# Mutating an antibody Fv against a Kangiella DUF3081 protein

The target was a DUF3081 domain-containing protein from Kangiella, possibly a single domain of it.

Target sequence: MSTDIDIRQALRVFQIIVEQGERRGNRHYFKGIYATSGFDGYDVELTDEKVTLSIYFHSRFDLGYKNQLDKEAFLDRIAKIDALRKSKASE

The site combined a helical face (I7, R8, L11, R12, F14, Q15, E19) with strand and loop segments running from S37 to V44 and from I55 to S59.

Starting Fv: VH: QVQLVQSGAEVKKPGSSVKVSCKASGYDFSLYSISWVRQAPGQGLEYLGIIILVTNKSNYNEKFKGRVTITADKSTSTAYMELSSLRSEDTAVYYCARSGMHWLSGDELFDVWGQGTMVTVSS VL: DVVMTQSPLSLPVTLGQPASISCRSSQSLLDSDGNTYLYWFQQRPGQSPRRLIYKASNRDSGVPDRFSGSGSGTDFTLKISRVEAEDVGVYYCMQGLQKVYTFGQGTKLEIK

Co-folded model of the target and the binder:
């Protein structure tokens, strides 16, 4: 399986979701993705409820998914949210 | 240029609290972390804790847990360290230092330091 | 906590001669990602610490090439090939592998 997870992008997206998203319990929601973090702030989780990306200390990660289509849709959503930052900076 | 500028020296009595500020400039404050390190006179460096701006959560050296609080204000690009129940042993220079996101490759760990803030605790 | 032990604690050196500072960690600083999370800092008299070396052997921008870091696992060395007057100060190693970063005791380098 490919190791093509862009951890920097995922963390930028985490920040966008927490800052611009809607609080829902202990999570934040923005444009199809939920974001949460561990109590000490080191563990980060992004999920669309089909795919879950967990990021740990020193860039270790786990990606839980059932099939390739779900994975690709999730990663595409992450990239699209990240692109909102770039679009805003250009304006 | 990337800069961390700290608040001025403080003289405090035992049992009181001190709050030191660290204002960042020259980079996107919200994408990094700020750590706090102290140095007692004639002694080495001691890590206090971190505020992780991406998650807006703090983590502390257990030695200081319960007495240290580290916060940040993203709108002013400023981090704060508050130490309570001060003792004479807390007399030290307190530094802030920039840390990258803690889960990256570690290239940006403590790469920029503030000028230091002397805190003197005396009766 | 990871214990970092430096030696020597005091290092008088003649100008132009090499200097070597040892740092030993209580556990391996090599992570599964292949990086070794060992850092070196210089603190000149009256100044804030300045990072010299990150991840065991990578020299920071603006750090003279007479400084080099080496080692792996638990044993690390900072070398200065030709000591200059501006190198006077205290040198610290630090581990960045485990949460709660820890420093060595420091090595005071002086010109004799």
């Amino acid at each position: 399986m490919s190791t093509d997870i862009d951890i920097r992008q995922a963390l930028r997206v985490f920040q966008i979701i927490v800052e611009q998203g809607e609080r829902r319990g202990n999570r934040h929601y923005f444009k199809g993705i939920y974001a949460t973090s561990g109590f000490d702030g080191y563990d980060v989780e992004l999920t669309d409820e089909k795919v879950t990306l967990s990021i740990y200390f020193h860039s270790r990660f786990d990606l839980g998914y059932k099939n390739q289509l779900d994975k690709e849709a999730f990663l595409d959503r992450i990239a699209k949210i990240d692109a909102l930052r770039k679009s805003k900076a250009s304006e | 240029q990337v800069q961390l500028v700290q608040s001025g020296a403080e003289v405090k009595k035992p049992g009181s609290s001190v709050k030191v500020s660290c204002k960042a400039s020259g980079y996107d404050f919200s994408l990094y972390s700020i750590s706090w390190v102290r140095q007692a006179p004639g002694q080495g460096l001691e890590y206090l804790g971190i505020i992780i701006l991406v998650t807006n959560k703090s983590n502390y050296n257990e030695k200081f847990k319960g007495r240290v609080t580290i916060t940040a204000d993203k709108s002013t690009s400023t981090a704060y360290m508050e130490l309570s129940s001060l003792r004479s042993e807390d007399t030290a220079v307190y530094y802030c230092a920039r840390s990258g996101m803690h889960w990256l490759s570690g290239d940006e760990l403590f790469d920029v330091w503030g000028q230091g803030t002397m805190v003197t605790v005396s009766s | 906590d990871v214990v970092m032990t430096q030696s020597p604690l005091s290092l008088p050196v003649t100008l132009g001669q090499p200097a070597s500072i040892s740092c030993r960690s209580s556990q391996s600083l090599l992570d599964s990602d292949g990086n070794t999370y060992l850092y070196w800092f210089q603190q000149r008299p009256g100044q804030s610490p300045r990072r010299l070396i990150y991840k065991a052997s990578n020299r920071d921008s603006g750090v003279p090439d007479r400084f080099s870091g080496s080692g792996s696992g638990t044993d690390f060395t900072l070398k200065i090939s030709r000591v200059e007057a501006e190198d006077v100060g205290v040198y610290y190693c630090m581990q960045g592998l485990q949460k709660v970063y820890t420093f060595g005791q420091g090595t005071k380098l002086e010109i004799k």

Numbering is sequential along each chain and follows no antibody scheme. Binder residues are marked heavy or light, and unmarked residues belong to the target. All structures and mutation effects came from computation, not from experiment. Each variant was compared with the working design, the best so far, beginning with the starting Fv.

## Light Y37P + light K99S

The modelled interface deteriorated, and the pair was dropped. Light K99 in CDR-L3 had formed a salt bridge with D40 and lain against Y42 and F57. Serine, short and uncharged, kept only Y42. Proline in CDR-L1 still met H58, but the light L97 backbone lost its hydrogen bond to that residue. Either mutation could have been responsible.

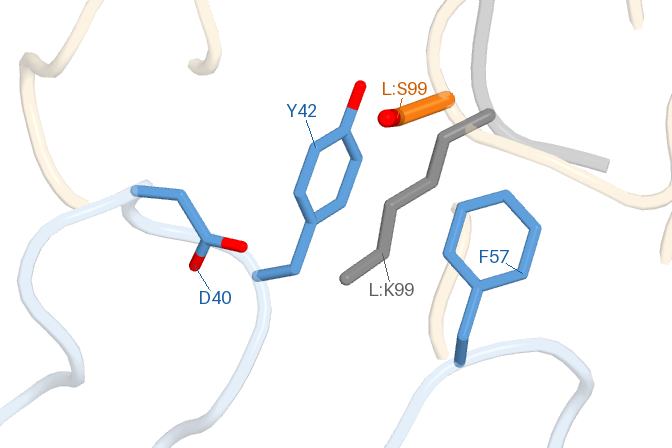
Light K99S beside D40, Y42 and F57, with the old side chain gray, the new one orange and target residues blue. In every panel, a dashed line is a polar contact in that particular model; some don't hold up in repeat predictions, and the text doesn't count them.

## Heavy T55A + heavy S105R

Predicted affinity was lower, so the starting Fv stayed. Heavy T55 in CDR-H2 had fitted against F14, S37 and G41 and hydrogen-bonded to the G41 backbone. Alanine, smaller and without a hydroxyl, retained only the G41 packing. Arginine in CDR-H3 merely grazed H58 and S59, while heavy M101 lost L11 and heavy W103 lost its backbone-to-backbone bond with S59.

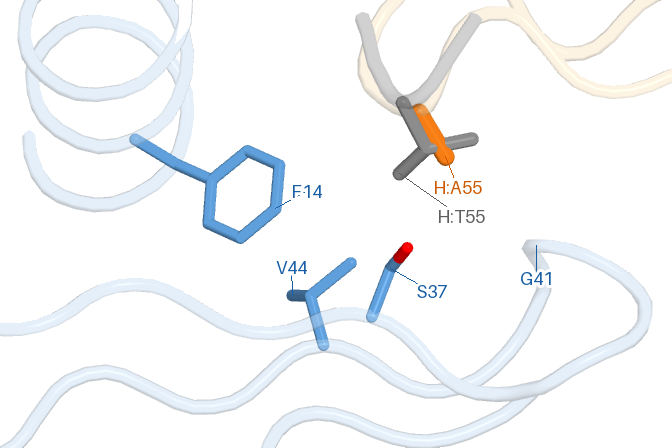
Heavy T55A with target F14, S37, G41 and V44.

## Heavy L104I + light S32G

The model showed essentially no change, and neither mutation was kept. Isoleucine in CDR-H3 preserved leucine's contacts with I7, R8 and S59 and added L11. Neighbouring heavy W103, however, lost its packing with I55 and a hydrogen bond to S59, which may have cancelled the gain. Light position 32 only brushed R60 with either residue.

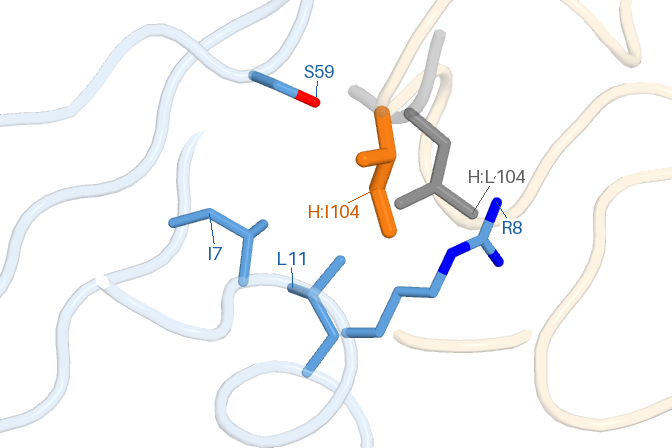
Heavy L104I with target I7, R8, L11 and S59.

## Heavy I50F + heavy T55V

This CDR-H2 pair was computed to be unfavorable and was discarded. Valine has threonine's shape without its hydroxyl, and it kept the packing with F14, S37 and G41 but lost the hydrogen bond to G41. Phenylalanine engaged Y42 more fully than isoleucine had, yet light K99 lost F57 and light L97 lost its bond to H58. The added bulk may have disturbed the nearby light chain.

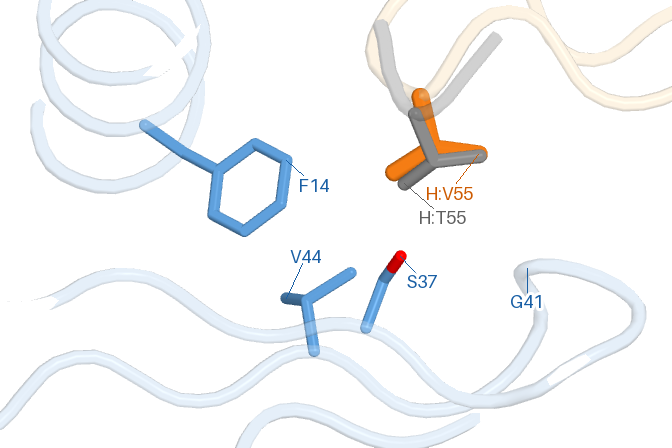
Heavy T55V with target F14, S37, G41 and V44.

## Heavy W103F + light D33N

The modelled interface improved, and this became the working design. The CDR-H3 tryptophan had touched L11, Y42, V44, I55 and Y56. Phenylalanine instead rested against R8 and L11 and kept a backbone hydrogen bond to S59. Light position 33 lost its charge and remained in marginal contact with H58. These contacts did not explain the gain, and neither mutation was tested alone.

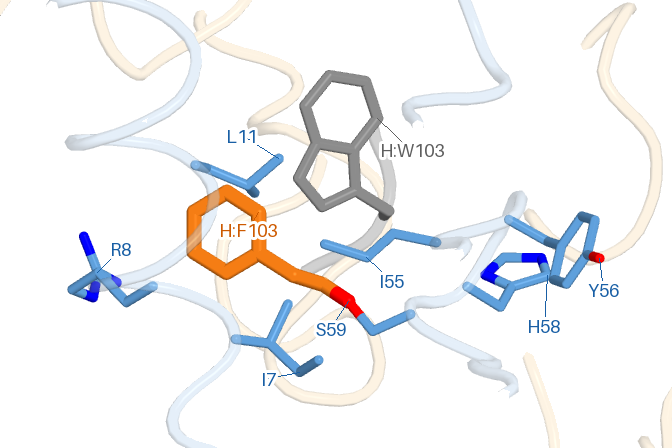
Heavy W103F among target residues including R8, L11, I55, Y56 and S59.

## Heavy V54I + light Y101R

Predicted affinity was higher, and both mutations were carried forward. Valine in CDR-H2 had contacted F14, whereas isoleucine, a carbon longer, spanned L11 and F14. Heavy F103 also picked up Y42. Light position 101 scarcely reached F57 before or after. Fuller coverage of the helix's hydrophobic patch was a plausible reason, though the arginine could have helped indirectly.

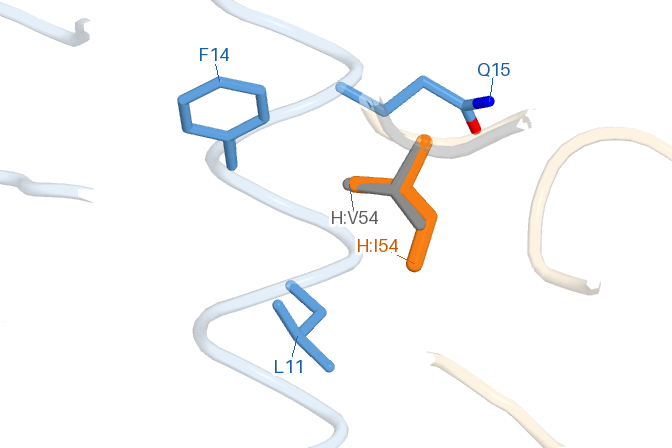
Heavy V54I with target L11, F14 and Q15.

## Heavy S30G + light R101G

By the model, this variant was about as likely to bind as the working design, which stayed. Glycine in CDR-H1 gave up serine's side-chain hydrogen bond to Q15 but kept the backbone one. Light G101 had no steady contact, while heavy K57 and heavy N59 gained contacts with D40. Neither removed side chain appeared essential.

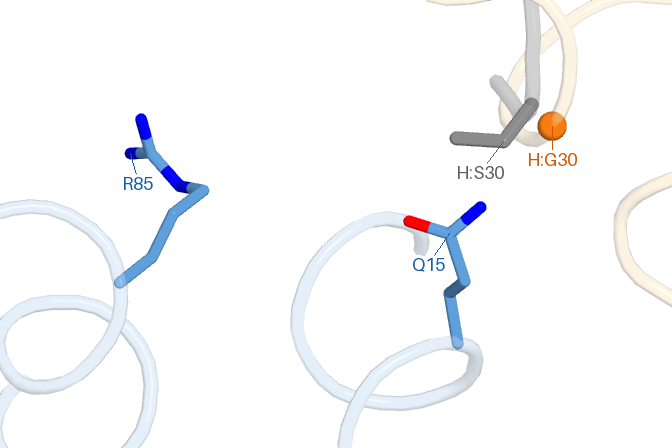
Heavy S30G with target Q15 and R85.

## Heavy I54H + light G96W

The modelled interface deteriorated sharply, and the variant was rejected. Histidine lay against F14 and Q15, giving up isoleucine's contact with L11. Tryptophan in CDR-L3 kept the backbone bond to H58 and added packing with F57 and H58. However, the salt bridge from light D31 to R60 disappeared, as did the heavy S30 backbone bond to Q15. A large ring in place of glycine may have displaced its neighbours.

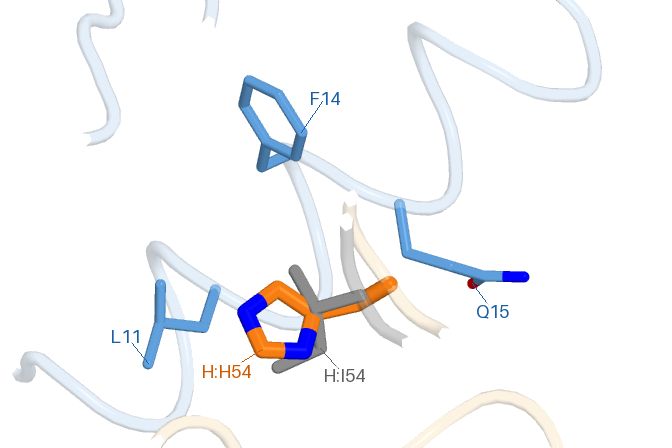
Heavy I54H with target L11, F14 and Q15.

## Heavy I54H + light Q98M

Predicted affinity was lower, and the working design stood. Here histidine only skimmed L11, F14, Q15 and V44, and heavy L31 lost R12. Methionine in CDR-L3 stayed as peripheral to F57 as glutamine had been. Histidine had now fared poorly with different partners, suggesting that a polar ring suited the L11 and F14 patch less well than an aliphatic side chain.

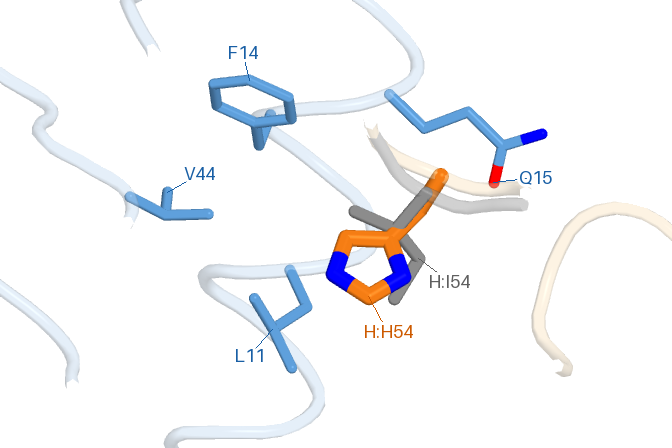
Heavy I54H with target L11, F14, Q15 and V44.

## Heavy N59I + light G96L

The pair was computed to be strongly unfavorable and was not kept. Isoleucine in CDR-H2 retained Y42 and added D40, placing a nonpolar group against a carboxylate. Leucine preserved the backbone bond to H58, but light D31 again lost its salt bridge to R60. Seeing that loss with both replacements of light G96 suggested there was little room for a large side chain.

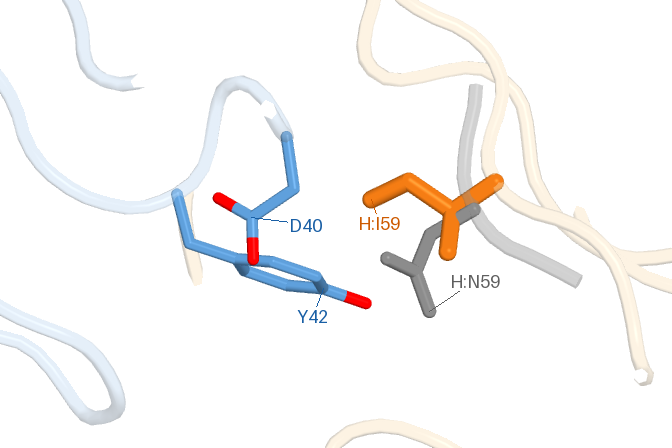
Heavy N59I with target D40 and Y42.

## Heavy L31D + heavy F103L

Predicted affinity was about the same, so nothing was carried forward. Heavy L31 in CDR-H1 had leaned on R12 and Q15, while aspartate hardly reached Q15 and made no salt bridge with R12. At heavy position 103, leucine exchanged Y42 and F57 for L11, I55 and Y56, with backbone hydrogen bonding to S59. Gains in one loop may have offset losses in the other.

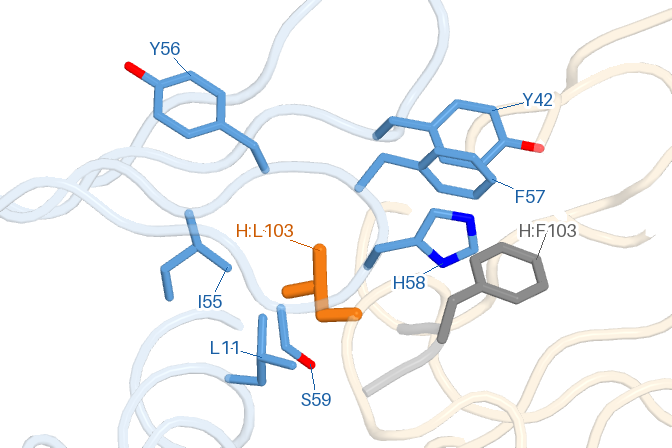
Heavy F103L among target residues including L11, Y42, I55, Y56, F57 and S59.

## Heavy H102F + heavy F103Y

By the model, this CDR-H3 variant was less likely to bind, and it was dropped. Heavy H102 had contacted L11 and Y42 and hydrogen-bonded to the Y42 backbone. Phenylalanine extended the packing to G41 and V44 but could not make that bond. Tyrosine kept the Y42 and F57 contacts without gaining a target hydrogen bond. Crowding or an unsatisfied hydroxyl might have accounted for the decline.

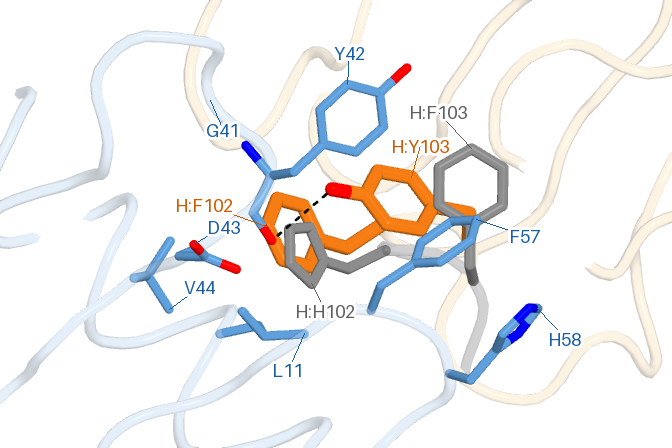
Heavy H102F + heavy F103Y among target residues including L11, G41, Y42, V44 and F57.

## Heavy T55N + heavy M101Q

The modelled interface deteriorated, leaving the working design in place. Asparagine reproduced threonine's contacts, including the G41 hydrogen bond, although nearby heavy K57 lost bonds to S37 and G38. Heavy M101 in CDR-H3 had covered R8 and L11, whereas glutamine only grazed R8. Its polar amide was probably a poor partner for L11, but the asparagine may have contributed too.

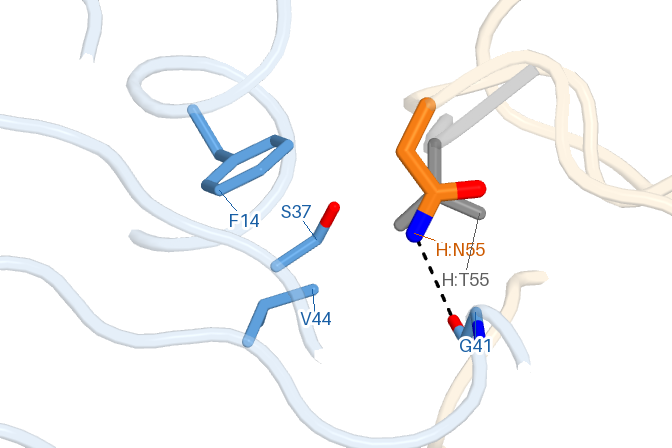
Heavy T55N with target F14, S37, G41 and V44.

## Heavy I54V + heavy M101F

This combination was computed to be neutral and was not adopted. Valine still reached L11 and F14, and phenylalanine took over methionine's contacts with R8 and L11. Both positions stayed hydrophobic, so each mutation may have been harmless, or a small loss at one may have hidden a gain at the other.

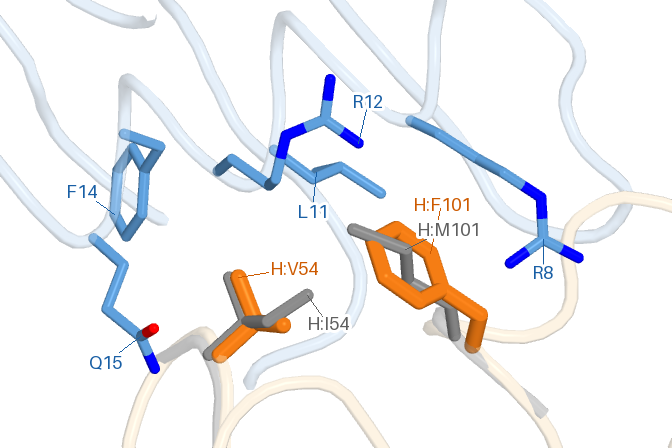
Heavy I54V + heavy M101F with target R8, L11, R12, F14 and Q15.

## Heavy I50W + heavy S58N

Predicted affinity was much lower, and both were discarded. Tryptophan packed against Y42 and hydrogen-bonded to it, where isoleucine had made little contact. Meanwhile, heavy I52 lost G41, heavy K57 lost bonds to S37 and G38, and heavy position 58 lost its faint touch on D40. As with phenylalanine, a ring at heavy position 50 seemed to gain Y42 at its neighbours' expense.

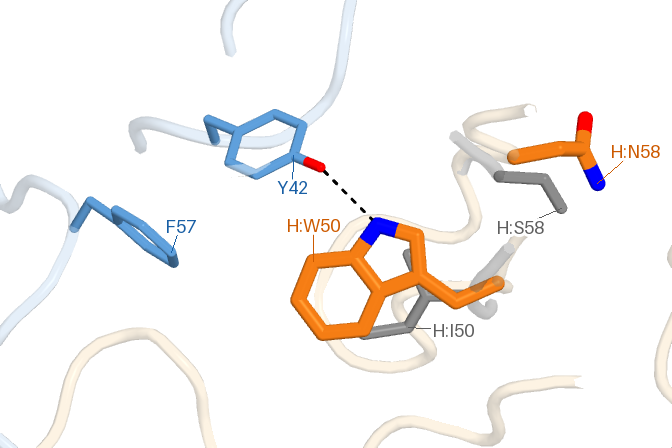
Heavy I50W + heavy S58N with target Y42 and F57.

## Heavy I52V + light Y37T

The model made this variant far less likely to bind, and it was rejected. Heavy I52 had sat against G41 and Y42, but valine only just reached G41. Threonine likewise gave up most of the tyrosine ring's contact with H58. The heavy S30 bonds to Q15 and the light D31 salt bridge also vanished. Shortening side chains on both chains probably loosened the whole fit.

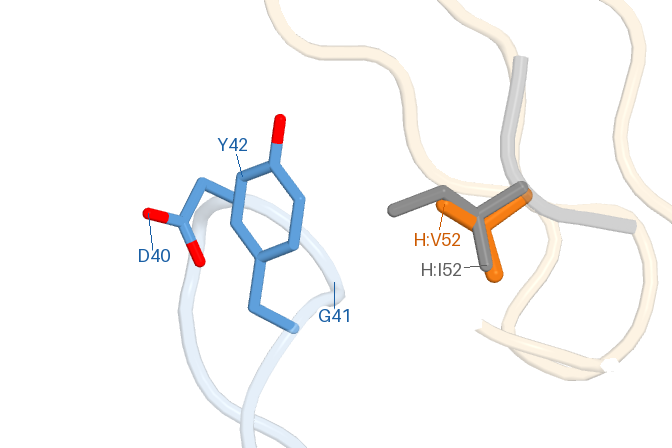
Heavy I52V with target D40, G41 and Y42.

## Heavy M101F + heavy H102G

The modelled interface improved, and both mutations joined the working design. Phenylalanine covered R8 and L11 and extended to R12. Glycine surrendered histidine's contacts with L11 and Y42, while heavy F103 gained D43. In CDR-H2, some contacts with S37, G38 and G41 gave way to new ones with D40. Because heavy M101F had been neutral alongside heavy I54V, glycine may have given the flanking rings room to settle, though no variant isolated that effect.

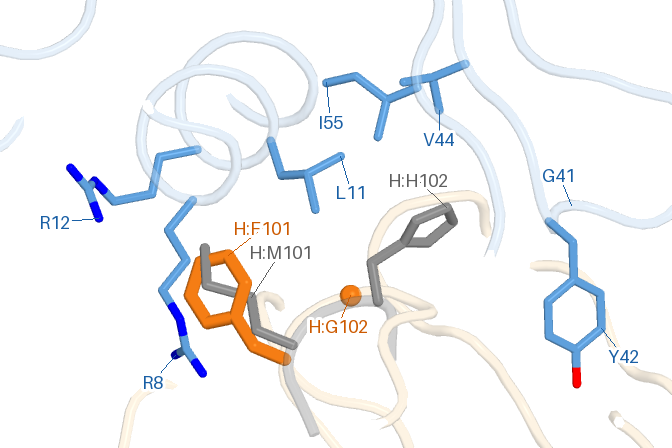
Heavy M101F + heavy H102G among target residues including R8, L11, R12 and Y42.

## The resulting design and what the target favored

That last variant was the best overall, with a modelled interface that was confidently predicted and greatly improved over the start. It carried heavy V54I + heavy M101F + heavy H102G + heavy W103F + light D33N + light Y101R.

Final Fv: VH: QVQLVQSGAEVKKPGSSVKVSCKASGYDFSLYSISWVRQAPGQGLEYLGIIILITNKSNYNEKFKGRVTITADKSTSTAYMELSSLRSEDTAVYYCARSGFGFLSGDELFDVWGQGTMVTVSS VL: DVVMTQSPLSLPVTLGQPASISCRSSQSLLDSNGNTYLYWFQQRPGQSPRRLIYKASNRDSGVPDRFSGSGSGTDFTLKISRVEAEDVGVYYCMQGLQKVRTFGQGTKLEIK

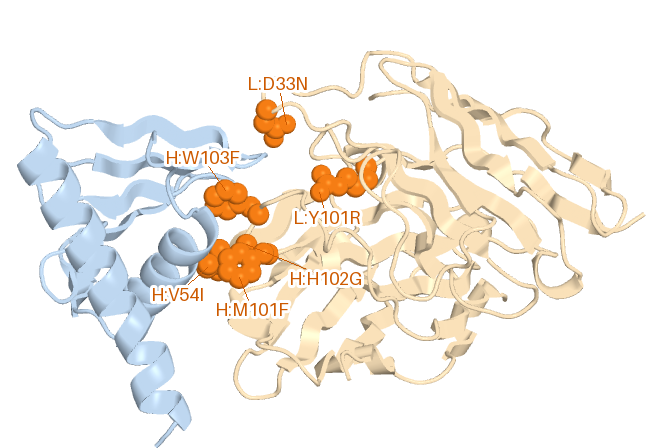
The whole final complex, with the target pale blue, the binder pale orange and side chains that differ from the start as orange spheres.

The predictions favored hydrophobic coverage centred on L11, supplied by heavy I54, heavy F101, heavy F103 and heavy L104. Heavy F103 also reached Y42 to V44 and I55 to F57, with glycine beside it at heavy position 102. Along the D40 to Y42 loop, the model preferred the branched heavy I52, the small hydroxyl-bearing heavy T55, the polar heavy N59 and the long, positive light K99. The aromatic light Y37 held H58. Salt bridges from heavy D28 to R85, heavy K74 to E19 and heavy E108 to R8 completed the interface, though these were never varied.

Since the mutations came in pairs, the warnings are inferences. The predictions disfavored large side chains at light position 96, aromatic rings at heavy position 50, histidine at heavy position 54 and glutamine at heavy position 101. They also disfavored replacing heavy T55 or shortening heavy I52, light Y37 or light K99. Added bulk tended to fare poorly when it cost neighbouring contacts, and the model favored nonpolar side chains on the helix with polar partners kept for D40, G41 and H58.